Shaping a nanobody against LAMTOR4

How can a binder cover a greasy surface while satisfying the polar groups scattered through it? That is the problem at this site on the Ragulator complex protein LAMTOR4 homolog from Dictyostelia, where a helix, strands and loops set hydrocarbon side chains among amides, hydroxyls and charges.

Target sequence: MSAPDILKDFKGSLTIEQDGSISSASGILQESFYNNKEFASTIISMLHDVNKITSSNNQEFKRMTVSFSEQTFIVTAIGTKIYVVVQ

Starting nanobody: QVKLQESGGGLVQPGGSLRLSCASSVPIDDFFLLGWYRQAPGKQRELVAGIVFFDRTSYADSVKGRFTISRDDAKNTVFLQMNSLTTEDTAVYYCNAKSATSRVIEEYWGQGTQVTVSS

This is the structural model for those sequences.
Amino acid sequence: MSAPDILKDFKGSLTIEQDGSISSASGILQESFYNNKEFASTIISMLHDVNKITSSNNQEFKRMTVSFSEQTFIVTAIGTKIYVVVQ
Amino acid sequence: QVKLQESGGGLVQPGGSLRLSCASSVPIDDFFLLGWYRQAPGKQRELVAGIVFFDRTSYADSVKGRFTISRDDAKNTVFLQMNSLTTEDTAVYYCNAKSATSRVIEEYWGQGTQVTVSS
Repeated sequence: MSAPDILKDFKGSLTIEQDGSISSASGILQESFYNNKEFASTIISMLHDVNKITSSNNQEFKRMTVSFSEQTFIVTAIGTKIYVVVQ
Repeated sequence: QVKLQESGGGLVQPGGSLRLSCASSVPIDDFFLLGWYRQAPGKQRELVAGIVFFDRTSYADSVKGRFTISRDDAKNTVFLQMNSLTTEDTAVYYCNAKSATSRVIEEYWGQGTQVTVSS
């Protein structure tokens, strides 16, 4: 089980830098389908659009959750880094 | 066609202030990242300040407390307020922006504006 404790129930994680590079990957997100710049760019693009909405409404963005039938992706930004986990 | 144009550079005495502006030919809310870099003679270009996702600001340690990055979306302009300048701040300052699609991250640079701090 990887630290920190918030990852104990997750199947995988990514840390995405602001240039789209991936500085850390674990679990199922180590696979090349996820561990690449195109996936990172998609996540960044989605976060940008969500933050555009929350910023326009003077609301604080906390996290973005994208649910599929088999998997749920949770995405957040802390500082300049972007964190993705899969449940 | 994205164009970024810096202005506000010049010669200033130590302890002085300058405000840099970066005007964008497109709305700046098109960019997930807006920033200022600088390059001193013989040194590598370094990040000075950035805004990510509209409101997450960051600063190089050497400028924290002295410089403030801000944005004015109505004017399509990013600013860098520089206070308490020292000779170590002498450099060409570049505006930088990044946009993202589902496939690619695009990066844009201005031409740069010279800031010279000397007595």

Numbering is sequential along each chain, with no antibody scheme. Every structure here is a computed model, and every binding outcome a prediction rather than a measurement.

At the outset, the binder's CDR1 loop spans target Q18 to K52, CDR2 lies around target L47, N51 and I82, and CDR3 makes backbone hydrogen bonds to target S41 and T42. Each mutant is compared with the reference, the best design so far.

1. Q: Is D to S at position 29, in CDR1, likely to gain or lose affinity? A: Neither; predicted affinity holds. Serine gives up the salt bridge and packing with target K52 but keeps the backbone hydrogen bond to H48, suggesting that the charge pair adds little. The reference stays.

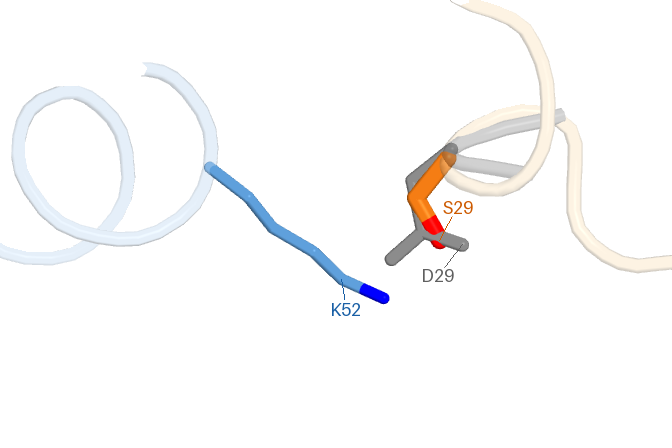
D to S at position 29 beside target K52, with the old side chain gray, the new one orange and the target blue. Each close-up shows one of several predicted models, with close polar atoms joined by dashes; the text follows the consensus of the predictions, so the two can differ.

2. Q: What does F to I at position 54, in CDR2, do to binding? A: It weakens predicted binding. Isoleucine meets the same target residues, H48, N51, K52 and S55, so the contacts offer no clear explanation, although binder D29 loses its salt bridge. Perhaps a flat ring covers this helix better. Phenylalanine stays.

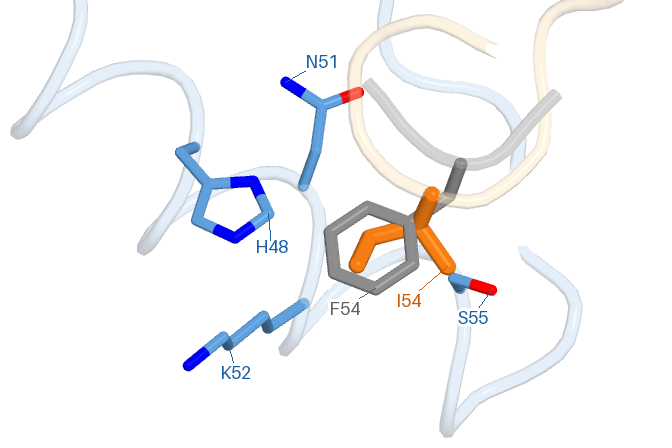
F to I at position 54, with target H48, N51, K52 and S55.

3. Q: Would V to E at position 104, in CDR3, be a step backward? A: No, it is a predicted step forward. Both residues bond to target S41 through their backbone, so the contacts leave the gain unexplained. Glutamate may suit an exposed spot better than valine. This becomes the reference.

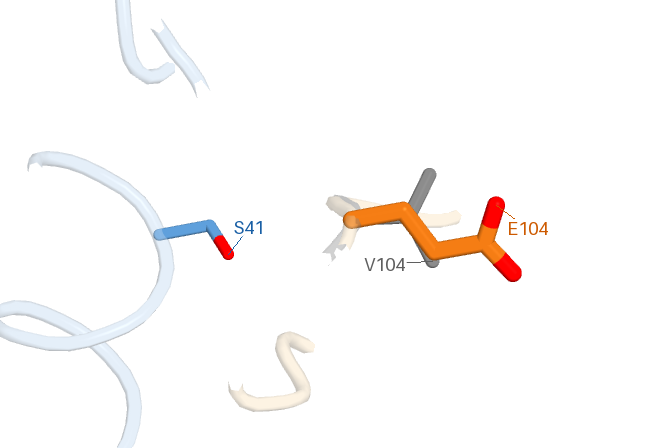
V to E at position 104, with target S41.

4. Q: Consider L to W at position 33, in CDR1. Does it raise, lower or preserve binding? A: It raises it in the model. The larger indole keeps contact with target Q18 and reaches T80, plausibly bridging two loops. Binder R56 and K98 also gain hydrogen bonds to target N51 and Q18, respectively. Tryptophan is carried forward.

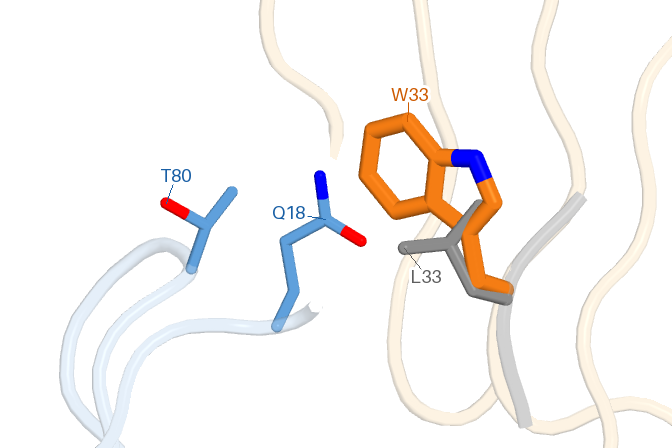
L to W at position 33, with target Q18 and T80.

5. Q: How does F to L at position 53, in CDR2, affect recognition of the target? A: Predicted recognition suffers. Phenylalanine touches target I44, L47, H48, N51, A77 and I82, whereas leucine keeps only L47 and H48. Neighbouring binder F54 shifts toward target V50 and F61, apparently without making up the loss. The reference stands.

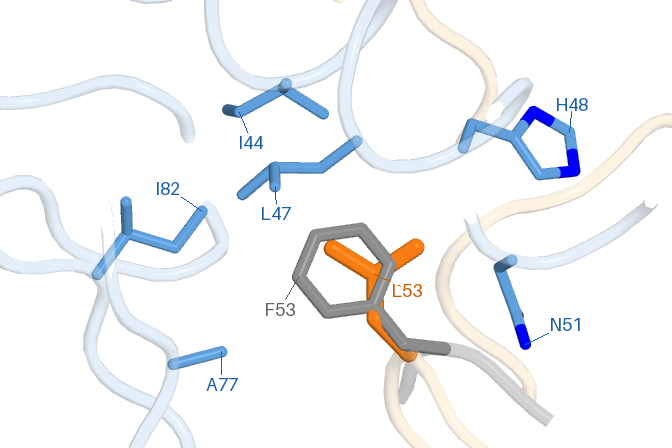
F to L at position 53, with target I44, L47, H48, N51, A77 and I82.

6. Q: Does I to R at position 105, in CDR3, make the nanobody bind better? A: No, it is predicted to bind far worse. Isoleucine grazes target Q18, D19, G20, S41 and I44; arginine grazes only D19 and S41. Polar contacts appear elsewhere, but binder F32, F53 and F54 each lose some packing, so the long, charged side chain may unsettle the fit. Isoleucine stays.

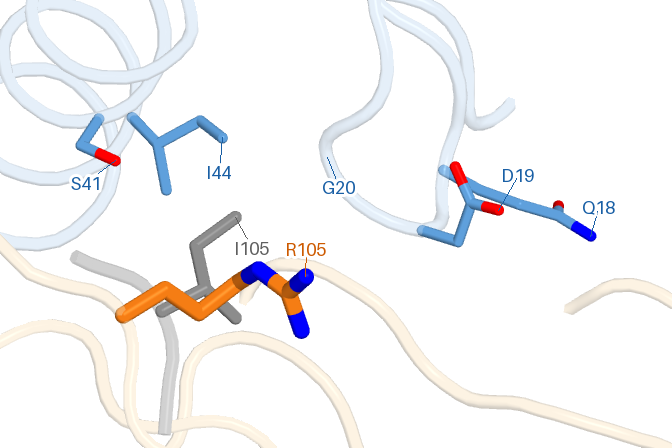
I to R at position 105, with target Q18, D19, G20, S41 and I44.

7. Q: Is F to I at position 53 likely to gain or lose affinity? A: A large loss is expected. Isoleucine retains only target L47 and N51, and binder F54 shifts again. A smaller side chain that branches near the backbone probably cannot span helix and strands as the ring does. The mutation is dropped.

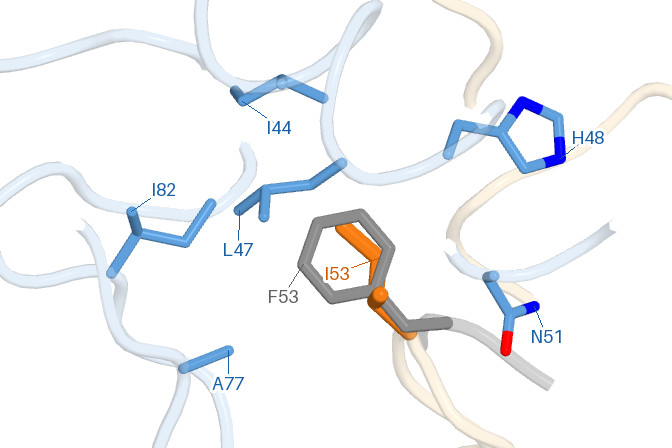
F to I at position 53, with target I44, L47, H48, N51, A77 and I82.

8. Q: What does W to T at position 33 do to binding? A: It greatly weakens modelled binding. Threonine trades packing against target Q18 and T80 for a hydrogen bond to the Q18 backbone, while binder D29, F32 and F53 lose contacts. That bond seems a poor substitute for a broad ring. Tryptophan stays.

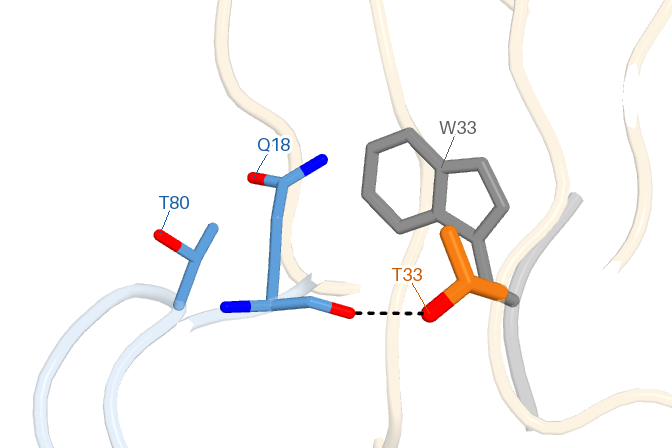
W to T at position 33, with target Q18 and T80.

9. Q: Would R to L at position 56, in CDR2, be a step backward? A: Yes, predicted binding worsens sharply. Arginine hydrogen-bonds to target N51 and rests against A77; leucine only brushes A77 and G79. Reach and a polar tip probably both matter. Arginine stays.

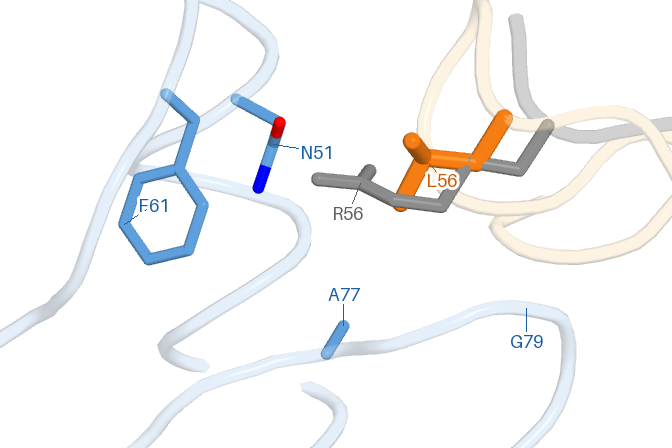
R to L at position 56, with target N51, F61, A77 and G79.

10. Q: Consider E to P at position 104. Does it raise, lower or preserve binding? A: It lowers it steeply in the model. Proline has no backbone NH and restricts the loop, either of which could explain the lost bond to target S41. Binder T101 loses its bond there too, and binder R56 and K98 lose theirs to target N51 and Q18. Glutamate stays.

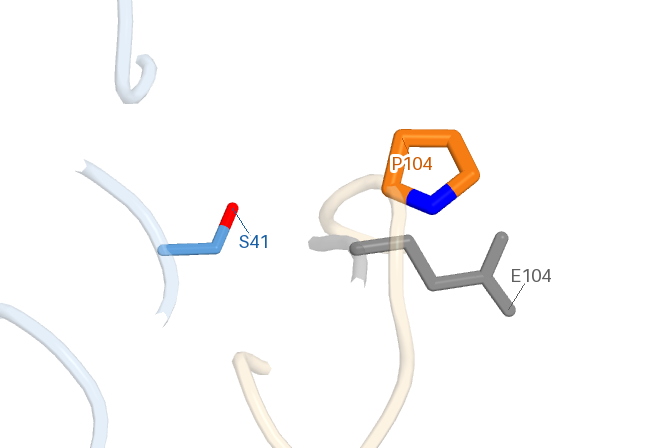
E to P at position 104, with target S41.

11. Q: How does recognition respond to D to M at position 30, F to V at 31, W to F at 33 and F to I at 53 together? A: It is predicted to suffer badly. Binder positions 30 and 31 still only skim target H48. Binder F33 loses target T80 and hardly reaches Q18, while binder I53 holds just target L47 and H48. That isoleucine is already costly alone, but the other shares cannot be separated. Nothing is kept.

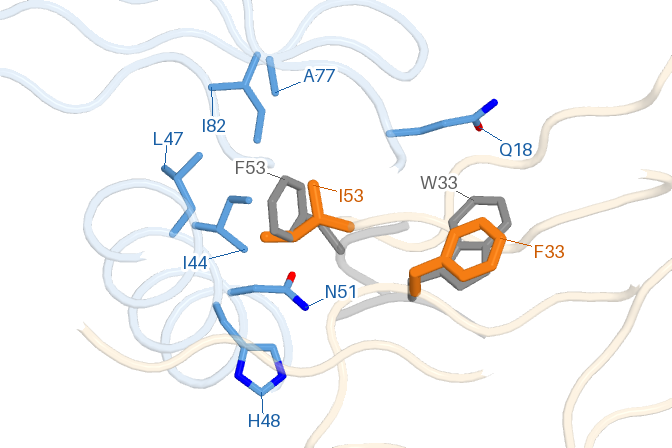
F to I at position 53 and W to F at 33, with target Q18, I44, L47, H48, N51, A77 and I82.

12. Q: Does F to P at position 31, in CDR1, improve binding? A: No, computed binding is far worse. Phenylalanine makes only glancing contact with target H48, yet the mutant cannot be placed reliably on the target. Proline may distort the loop, though there are no trustworthy contacts to show it. The reference stands.

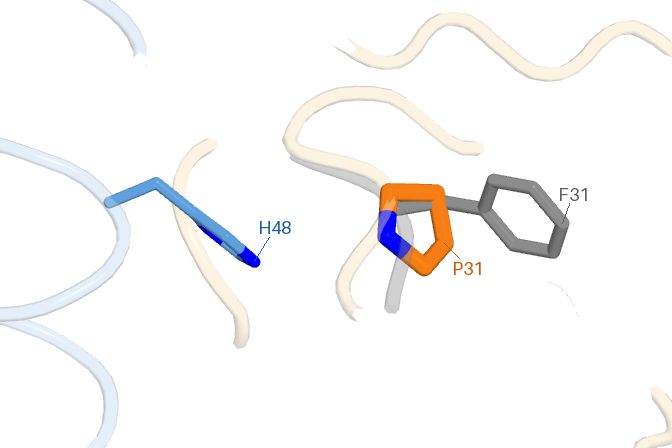
F to P at position 31, with target H48.

13. Q: Is a mutant with D to S at position 29, F to Y at 32, V to F at 52 and F to L at 53 likely to gain or lose affinity? A: It is predicted to gain. Binder Y32 hydrogen-bonds to the target Q18 backbone, and binder S29 keeps the bond to target H48. Where valine only skimmed target G79 and T80, binder F52 presses against target Q18, T80 and I82. Binder L53 holds just target L47 and H48, while binder F54 moves onto target L47 and V50. Leucine is unfavorable alone, so the new ring next door may compensate, but no single mutation can take the credit. All four enter the reference.

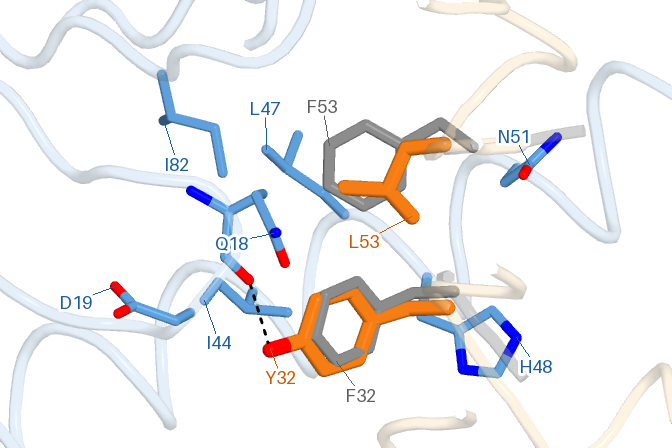
F to L at position 53 and F to Y at 32, with target Q18, D19, I44, L47, H48, N51 and I82.

14. Q: What do F to V at position 31, Y to L at 32, R to H at 56 and S to H at 58 do to binding? A: They weaken predicted binding greatly. In the reference, binder Y32 and R56 bond to the target backbone at Q18 and A77. Leucine lacks the hydroxyl and histidine the reach, but with no dependable model of the mutant complex, the cause remains uncertain. None is kept.

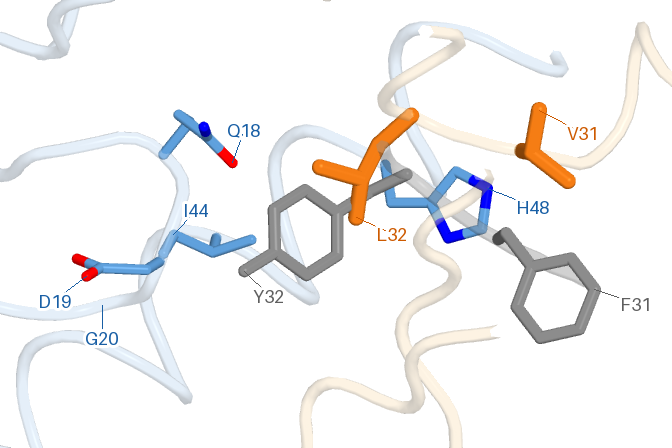
Y to L at position 32 and F to V at 31, with target Q18, D19, G20, I44 and H48.

15. Q: Would S to R at position 29 be a step backward? A: No, the prediction is closer to standing still. The backbone bond to target H48 persists, as it does with aspartate and serine, so the side chain seems to matter little. Serine stays.

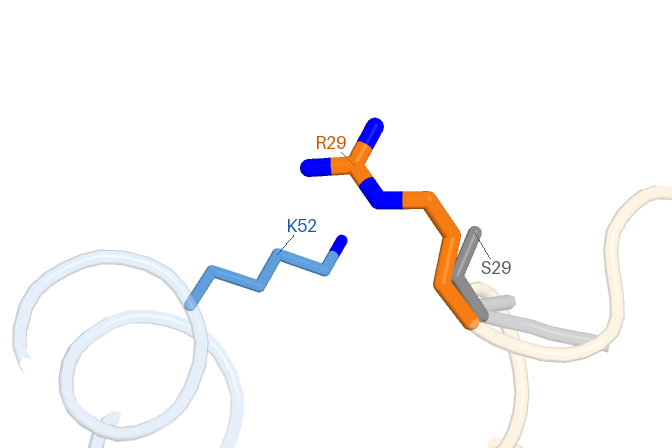
S to R at position 29, with target K52.

16. Q: Consider L to S at position 53, F to Y at 54, A to P at 100 and R to V at 103. Do they raise, lower or preserve binding? A: They lower predicted binding markedly. Binder S53 hydrogen-bonds to target H48 and N51 but leaves L47, and binder Y54 withdraws from target L47, V50, F61 and A77. Contacts at binder positions 100 and 103 change little. Lost hydrophobic burial is a plausible cause, though no mutation is isolated. The reference stands.

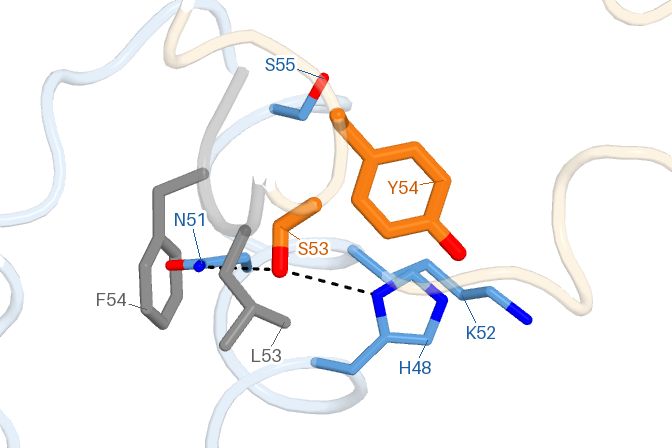
F to Y at position 54 and L to S at 53, with the old binder laid onto the new pose beside target H48, N51, K52 and S55.

17. Q: What happens to recognition with L to F at position 53, A to T at 100, T to P at 101 and E to N at 104? A: It suffers heavily in the model. Phenylalanine regains target I44 and I82, but threonine loses target S45, and binder positions 101, 102 and 104 lose their backbone bonds to target S41 and T42. Despite a new bond from binder R103, disruption of CDR3 may outweigh the added packing. None is carried forward.

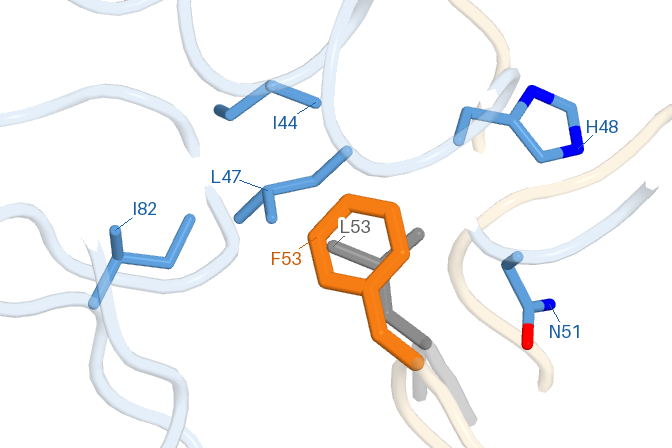
L to F at position 53, with target I44, L47, H48, N51 and I82.

18. Q: Does I to V at position 105 make the nanobody bind better? A: No, predicted binding stays about the same. Valine still lies against target S41 and adds D19, so either compact hydrocarbon seems to serve. The reference keeps isoleucine.

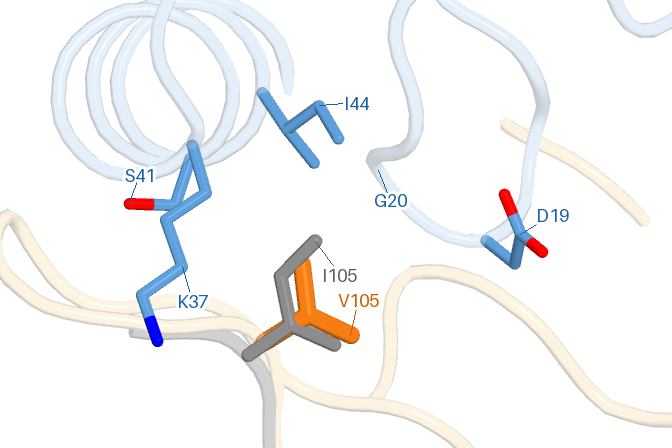
I to V at position 105, with target D19, G20, K37, S41 and I44.

19. Q: Is L to R at position 53 likely to gain or lose affinity? A: It is expected to lose a great deal. Arginine exchanges packing against target L47 and H48 for hydrogen bonds to N51, and binder F54 comes off target L47 and V50. A charge probably suits this greasy patch poorly. Leucine stays.

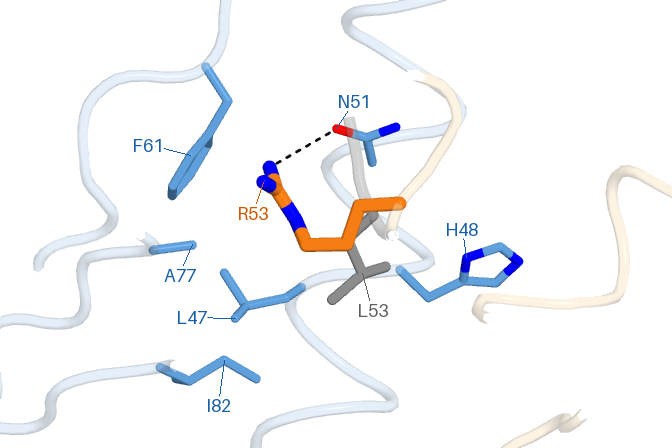
L to R at position 53, with target L47, H48, N51, F61, A77 and I82.

The best design is mutant 13, with a confidently modelled interface and far better predicted binding than the start. Its new residues are S29, Y32, W33, F52, L53 and E104.

Final sequence: QVKLQESGGGLVQPGGSLRLSCASSVPISDFYWLGWYRQAPGKQRELVAGIFLFDRTSYADSVKGRFTISRDDAKNTVFLQMNSLTTEDTAVYYCNAKSATSREIEEYWGQGTQVTVSS

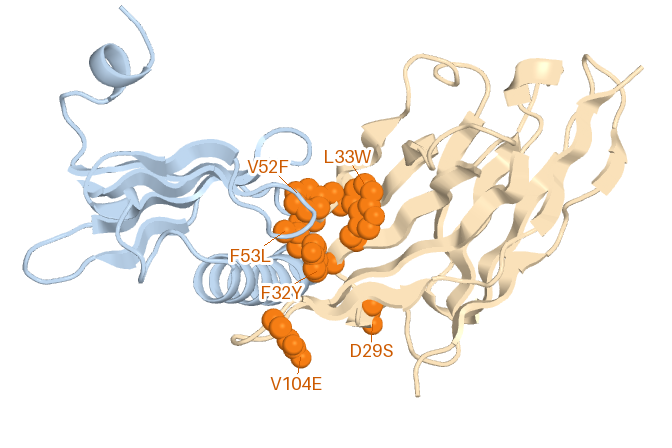
The whole final complex, with the target pale blue, the binder pale orange and the side chains that differ from the start as orange spheres.

So what does this target want? The predictions favor a hydrophobic cluster at binder positions 52 to 54, covering target L47, V50, F61, A77 and I82. Phenylalanine is preferred at binder position 53 when valine precedes it, while leucine serves in the combination that flanks it with phenylalanines. Around target Q18, they favor large aromatics, with tryptophan at binder position 33 and, in the best combination, tyrosine at 32. Binder position 56 does best with arginine's long, hydrogen-bonding side chain.

In CDR3, the predictions favor a backbone free to bond with target S41 and T42, with glutamate at binder position 104 and a compact hydrocarbon at 105. Binder position 29 tolerates either charge or none. They disfavor proline at binder positions 31 and 104, arginine at 53 and 105, isoleucine at 53 and 54, and the trading of broad packing for an isolated hydrogen bond.